# Antibody variants against acylphosphatase

Our target is acylphosphatase from Sclerotiniaceae: MQTSDRYQLHSSAELSLKMDHEEKPDKRIAFTVSGKVQGVNFRWFTQKKARALGVVGWVRNTDDGKVNGEAQGSASQIKSLRADLKEGPPHANVTGYEDKELDLKGKEVAEERFEVLR

We start from this antibody Fv, with its heavy chain (HC) and light chain (LC) each numbered sequentially: VH: QVQLQQSGPRLVRPSQTLSLTCAISGDTISSKGTAWSWIRQSPSRGLEWLGRTYYVNQWLNDYAVSVKSRITVNPDTSRNQFTLQLNSVTPEDTALYYCARSYDDDDSDDPSVFGYWGQGTLVTVSS VL: QSALTQPASVSGSPGQSITISCTGTSSDIGDGPDYNWYQQHPDKAPKVLLYEYDFWKSGVSSRFSGSKSGNTASLTISGLQAEDQADYHCSSHVDDEWVVFGGGTKLTVL

Modelled complex:
Amino acid sequence: MQTSDRYQLHSSAELSLKMDHEEKPDKRIAFTVSGKVQGVNFRWFTQKKARALGVVGWVRNTDDGKVNGEAQGSASQIKSLRADLKEGPPHANVTGYEDKELDLKGKEVAEERFEVLR
Amino acid sequence: QVQLQQSGPRLVRPSQTLSLTCAISGDTISSKGTAWSWIRQSPSRGLEWLGRTYYVNQWLNDYAVSVKSRITVNPDTSRNQFTLQLNSVTPEDTALYYCARSYDDDDSDDPSVFGYWGQGTLVTVSS
Amino acid sequence: QSALTQPASVSGSPGQSITISCTGTSSDIGDGPDYNWYQQHPDKAPKVLLYEYDFWKSGVSSRFSGSKSGNTASLTISGLQAEDQADYHCSSHVDDEWVVFGGGTKLTVL
Repeated sequence: MQTSDRYQLHSSAELSLKMDHEEKPDKRIAFTVSGKVQGVNFRWFTQKKARALGVVGWVRNTDDGKVNGEAQGSASQIKSLRADLKEGPPHANVTGYEDKELDLKGKEVAEERFEVLR
Repeated sequence: QVQLQQSGPRLVRPSQTLSLTCAISGDTISSKGTAWSWIRQSPSRGLEWLGRTYYVNQWLNDYAVSVKSRITVNPDTSRNQFTLQLNSVTPEDTALYYCARSYDDDDSDDPSVFGYWGQGTLVTVSS
Repeated sequence: QSALTQPASVSGSPGQSITISCTGTSSDIGDGPDYNWYQQHPDKAPKVLLYEYDFWKSGVSSRFSGSKSGNTASLTISGLQAEDQADYHCSSHVDDEWVVFGGGTKLTVL
């Protein structure tokens, strides 16, 4: 019996198939979002957006009141996620956004899905 | 054990300000990952979340659209309590008022989980 | 009208199973909104029953279980007992509201 299944997006089956055959990630970023971004479901929002796009990585709250994470996908997927992060969920107020490019993680090391970290 | 103890007047005249206090024991109002809400209940509208206050490097607030122009929720860290002020009340504000703590640790951003509730205060708004 | 719709009342006899529904109107990206359930006995504050059962332990009997399909959450009470007679409220975080409660369901144990 697993409670975490209610948040899993099994639509990933078709995305995983594409990644196995033809689609490859070509960008990984580390991002940081500032503003009214904790206590507003930002991490859940990020996970949902990333999973719908087929982006892998993680997101967490920071001790200084921000949200940060890493995301890996195609350049167009990352561009879309970046736009979502700058907008944020309802009731958030994003006042700052920054990211930097990272080296890609290979298939064996990269996250299988986009996850919320503690 | 977290306990929430409410106090405040039970009769308020129309156009006045409804003020209630919720004293917290067994937790600290600035605890990471917690939020402190006011919720009211009436026969016509059922349970209705009104607003909250919470601390993330500063005190933040969220208010329900229906009362946003009239409500203030303030923390008082020195007394470990928080207050509701609802201005310009009408008889439609008659309700049973609760304070509540959102269920939370670092992993929860879900404001709809209220694990601890005050005892409730029935406030009547009448001439 | 609440954005979350519940039946006004349901009834059952001791030992039976009953189900209370809660249906939202808005769509989310992905799995839809998370729903939570509260039990409220007369003259008492609501008590949270069910929130991802790995995260929330409130001493709730294993007779209570929840499920979700699309925009509809269901609370099932098996082995109905007299003490289950209460009001039941669902809640969720929906698109344009911070927290919304359903209208409530009065459960009568016959």

Every structure and binding effect we discuss is a computed prediction, and none comes from an experiment.

## HC N57->K

We begin in CDR-H2 with HC N57->K. The asparagine rests against target D64 and hydrogen-bonds to its backbone. With lysine there, predicted binding is about the same, so the starting design remains the current lead.

The lysine lies against target D64 and G65, but the hydrogen bond is gone, as is a backbone hydrogen bond from HC N61 to target K36. The added packing may offset those losses.

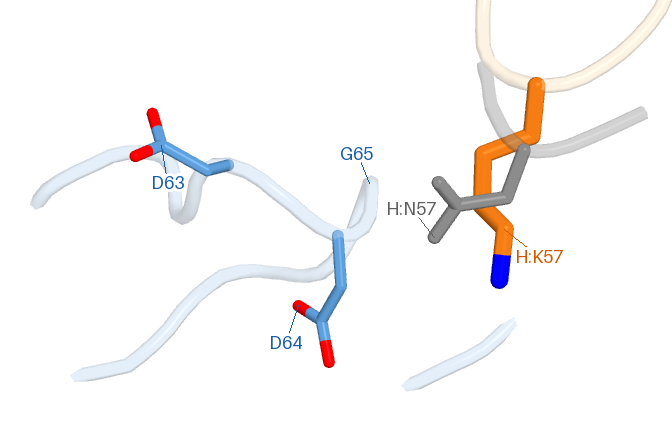
HC N57->K beside target D63, D64 and G65, with the old side chain in gray, the new one in orange and target residues in blue. Throughout, dashed lines are the polar contacts of just the one model drawn; the text goes by what most predictions agree on, which may be fewer bonds.

## HC D110->L

In CDR-H3, HC D110->L replaces an aspartate that only grazes target N41. The modelled interaction gets weaker, and we keep the aspartate.

This design has no reliable pose, and so faint a contact hardly explains the loss. Perhaps the loop needs a polar or charged residue here to hold its shape.

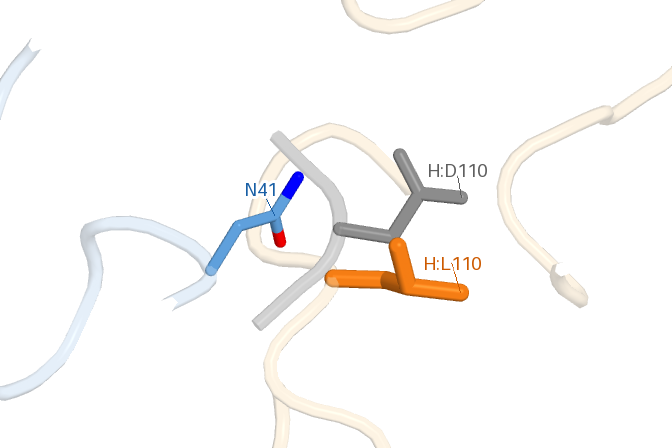
HC D110->L, shown with target N41.

## LC E52->Y

Now we cross to CDR-L2 for LC E52->Y, where the glutamate has no lasting contact with the target. Predicted binding comes out essentially unchanged, and the current lead stays.

The pose shifts, and the tyrosine both leans on target W44 and hydrogen-bonds to it. An attractive new contact need not bring a net gain, possibly because the rearrangement costs as much as it returns.

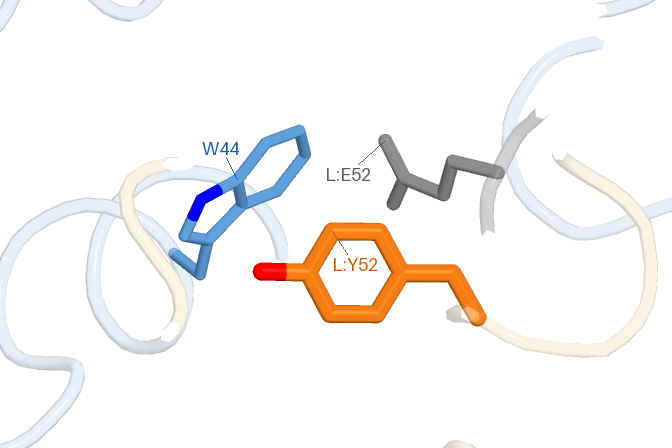
LC E52->Y with target W44, the old binder laid onto the new pose.

## LC I29->Q

LC I29->Q puts a polar amide in CDR-L1, in place of an isoleucine that sits against target K49. The modelled interaction holds about level, so we leave this change behind.

The glutamine finds no steady partner, and the backbone hydrogen bond between HC N61 and target K36 disappears again. Neither lost contact seems to contribute much.

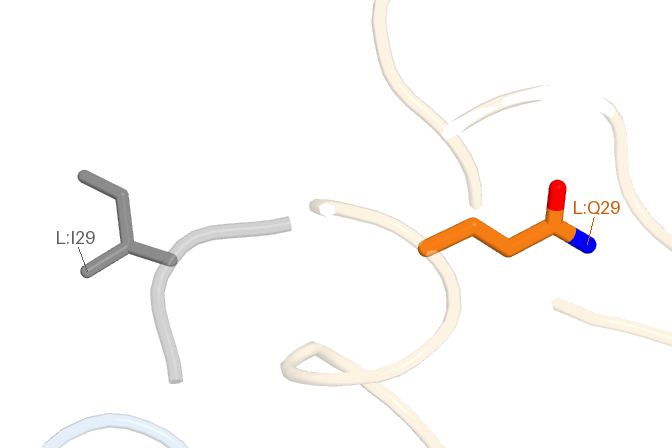
LC I29->Q, with the old binder laid onto the new pose and no target residue near enough to draw.

## HC V56->Q

Back in CDR-H2, HC V56->Q replaces a valine nestled against target Q38. Predicted binding is much weaker, and the valine stays.

We get no trustworthy placement for this design. A plausible reading is that a compact, nonpolar side chain fits closely here, while the longer glutamine needs more room and partners for its amide.

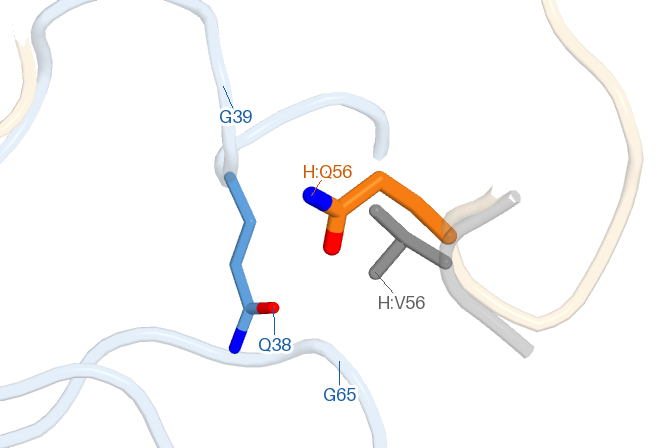
HC V56->Q among target Q38, G39 and G65.

## HC D109->I

What about a charge pair? HC D109->I removes a CDR-H3 aspartate that forms a salt bridge with target R43. There is no appreciable change in predicted binding, and the current lead keeps its aspartate.

The isoleucine makes no persistent target contact, so the bridge appears dispensable in this setting. Salt bridges can be worth little when water solvates the separated charges nearly as well.

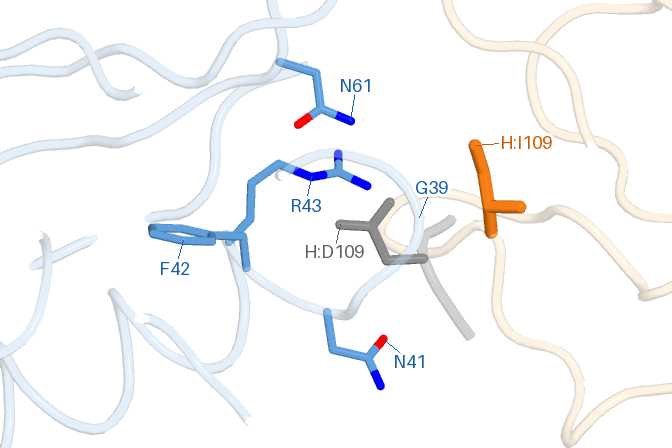
HC D109->I with target G39, N41, F42, R43 and N61.

## LC Y35->F

LC Y35->F takes the hydroxyl off a CDR-L1 tyrosine that has no stable contact with the target. The modelled interaction is about as strong as before, and we do not carry the change forward.

Although the pose moves, the phenylalanine also stays unengaged, which suggests that the hydroxyl matters little to the interface.

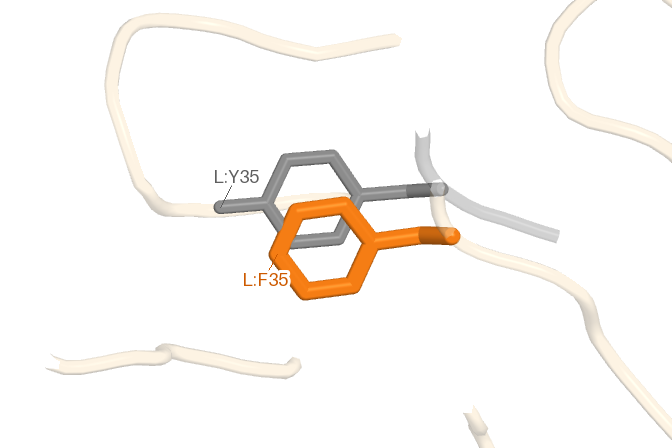
LC Y35->F, with no target residue close enough to draw.

## LC W98->Q

In CDR-L3, LC W98->Q replaces a tryptophan that lies across target G39, V40 and H91. Here the modelled interaction gets far weaker, so we retain the tryptophan.

No dependable pose emerges. Glycine leaves its backbone open to a broad, flat ring, and glutamine probably cannot cover that surface and the neighboring side chains as the indole does.

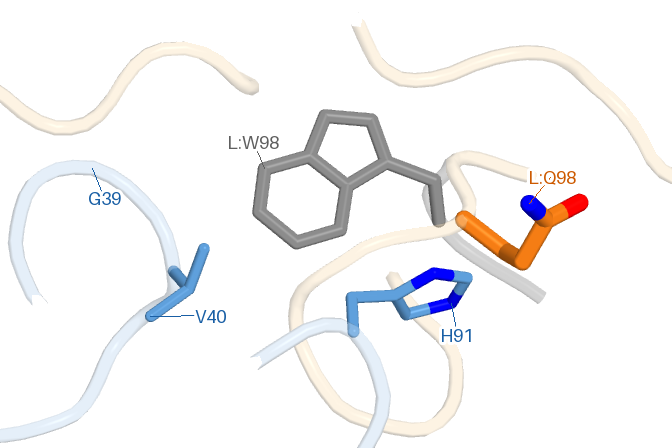
LC W98->Q with target G39, V40 and H91, the variant laid onto the earlier design's pose.

## HC P111->H

We return to CDR-H3 for HC P111->H, where the proline just brushes target N41. Predicted binding is stronger, and this design becomes the current lead.

The pose shifts, yet the histidine only skims target G39, so direct contacts do not explain the gain. Proline restricts the backbone, and replacing it may let the loop settle more comfortably.

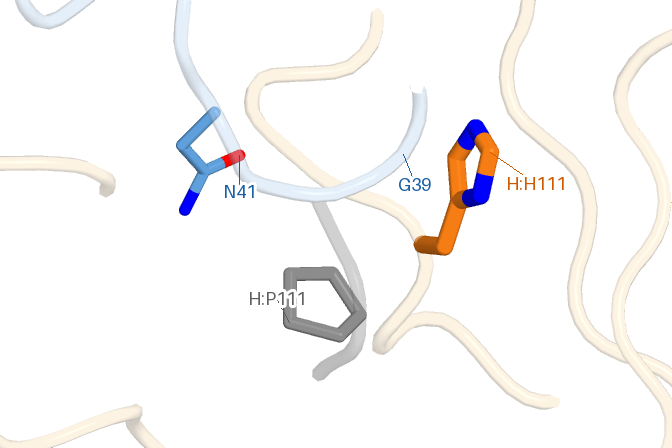
HC P111->H beside target G39 and N41.

## LC V94->D

On that background, LC V94->D changes a CDR-L3 valine with no consistent target contact. The modelled interaction gets stronger, and the current lead now carries HC P111->H + LC V94->D.

The new residue makes a backbone hydrogen bond with target H91. As the pose adjusts, LC D31 gains a salt bridge with target K48, LC P33 meets target W44, and HC D109 hydrogen-bonds to that tryptophan's backbone. LC W98, meanwhile, loses a contact with target N41. The benefit may come from this wider reseating more than from the new carboxylate itself.

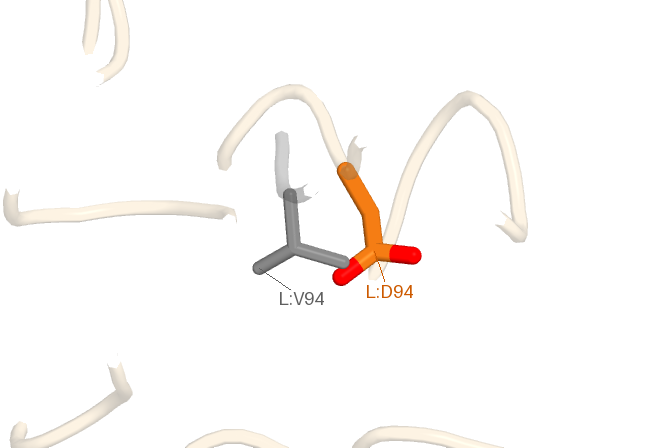
LC V94->D, with no target residue within drawing range.

## LC D31->F

LC D31->F puts an aromatic ring in place of the CDR-L1 aspartate now paired with target K48. Predicted binding is far weaker than for the current lead, and we drop the change.

The design cannot be placed with confidence. Phenylalanine cannot form a salt bridge with lysine and is much bulkier, so lost charge, crowding or both could be responsible.

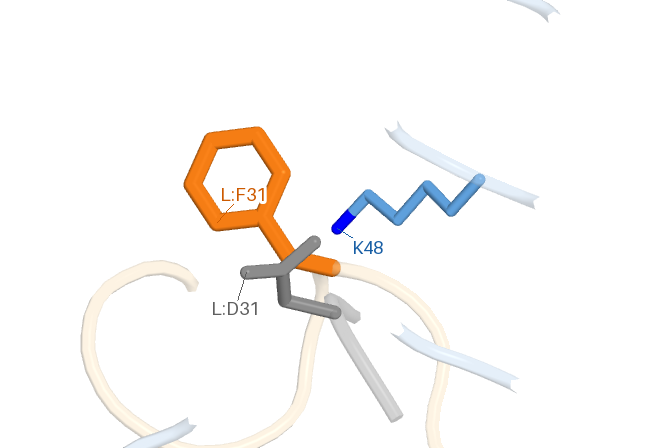
LC D31->F with target K48, the variant laid onto the earlier design's pose.

## HC D106->S

Next, HC D106->S replaces a CDR-H3 aspartate in marginal contact with target R118. The result is a much weaker modelled interaction, so the aspartate remains.

The pose shifts, but the serine has the same faint contact, leaving the size of the loss unexplained. The negative charge may attract the target's arginines from a distance, or it may help organize the loop.

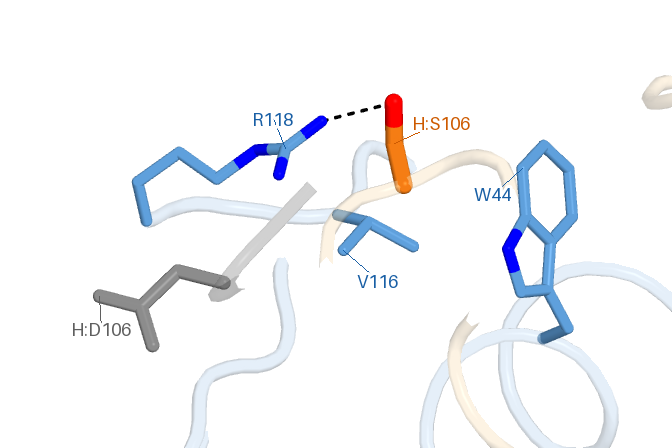
HC D106->S with target W44, V116 and R118, the old binder laid onto the new pose.

## HC H111->D

HC H111->D revisits the CDR-H3 histidine, which in the current lead rests on target G39. With aspartate, predicted binding is stronger, and we carry it forward alongside LC D94.

In a shifted pose, the aspartate hydrogen-bonds to the backbone of target G39, V40 and N41 and forms a salt bridge with target R43. It also fits against target G39 and N41, and its own backbone bonds to the latter. Elsewhere, HC S108 gains a backbone hydrogen bond to target R118 and LC W98 gains contact with target G39 and N41, while HC D109 gives up contacts with target N41 and R43.

The likely reason is that a short carboxylate can accept hydrogen bonds from a run of backbone NH groups while pairing with an arginine, a combination that neither proline nor histidine offers.

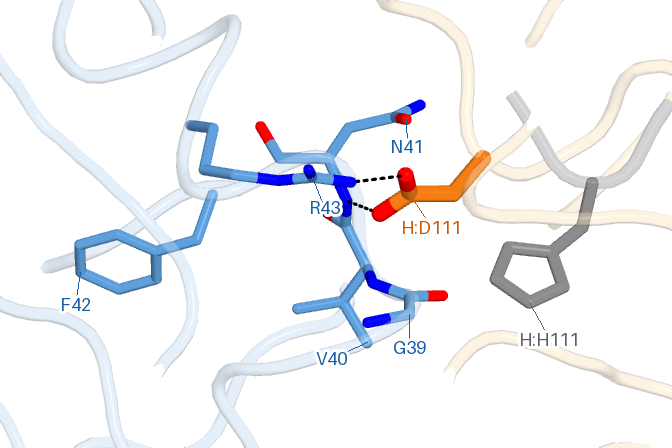
HC H111->D with target G39, V40, N41, F42 and R43.

## HC Y103->L

Also in CDR-H3, HC Y103->L replaces a tyrosine that hydrogen-bonds to target Q38 and lies against target G39. The modelled interaction becomes much weaker, and the current lead stands.

The leucine holds no steady contact, and the pose moves. HC V56 loses target G65, HC D104 loses its bridge to target R43, and HC D111 loses its bond to the target G39 backbone. HC D109 picks up a bridge to target R43, evidently without making up the difference. The tyrosine probably helps position its neighbors, though we cannot separate the roles of ring and hydroxyl.

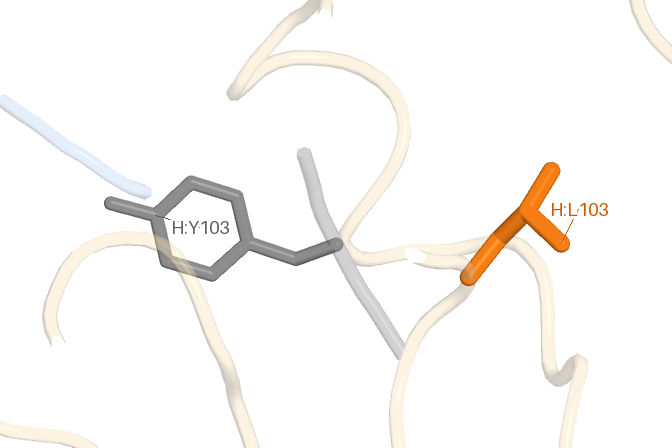
HC Y103->L, with the old binder laid onto the new pose and no target residue near enough to show.

## What this target wants from a binder

The best design of the series carries HC P111->D + LC V94->D relative to the start. Its predicted binding is far stronger, and its interface is modelled with confidence.

Here is its sequence: VH: QVQLQQSGPRLVRPSQTLSLTCAISGDTISSKGTAWSWIRQSPSRGLEWLGRTYYVNQWLNDYAVSVKSRITVNPDTSRNQFTLQLNSVTPEDTALYYCARSYDDDDSDDDSVFGYWGQGTLVTVSS VL: QSALTQPASVSGSPGQSITISCTGTSSDIGDGPDYNWYQQHPDKAPKVLLYEYDFWKSGVSSRFSGSKSGNTASLTISGLQAEDQADYHCSSHDDDEWVVFGGGTKLTVL

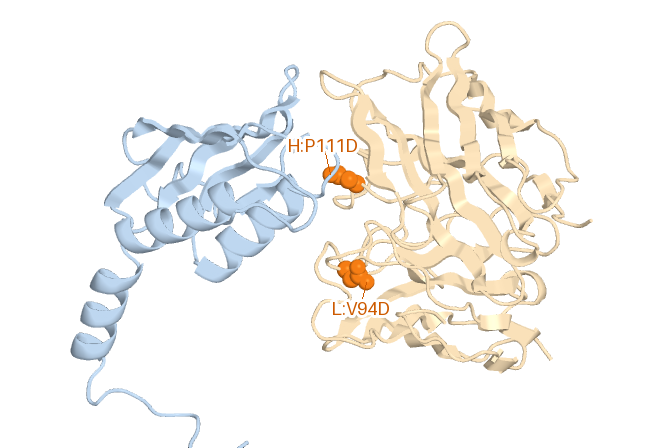
The whole final complex, with the target in pale blue, the binder in pale orange and side chains that differ from the start as orange spheres.

The predictions favor a close fit around the target loop from Q38 to N41. That means aspartate at HC 111 for the loop's backbone and nearby target R43, tyrosine at HC 103, a compact valine at HC 56 and a broad tryptophan at LC 98.

Around that core, they favor aspartate at LC 31, opposite target K48, and at LC 94, where it may help seat the binder. They also favor keeping the aspartates at HC 106 and HC 110, despite their slight direct contacts. HC 57, HC 109, LC 29, LC 35 and LC 52 each tolerate the one change tried, though only on the starting background.

To preserve predicted binding, avoid trading the core aromatics for smaller side chains, putting a longer polar residue at HC 56, or neutralizing a CDR-H3 aspartate just because it seems to touch so little.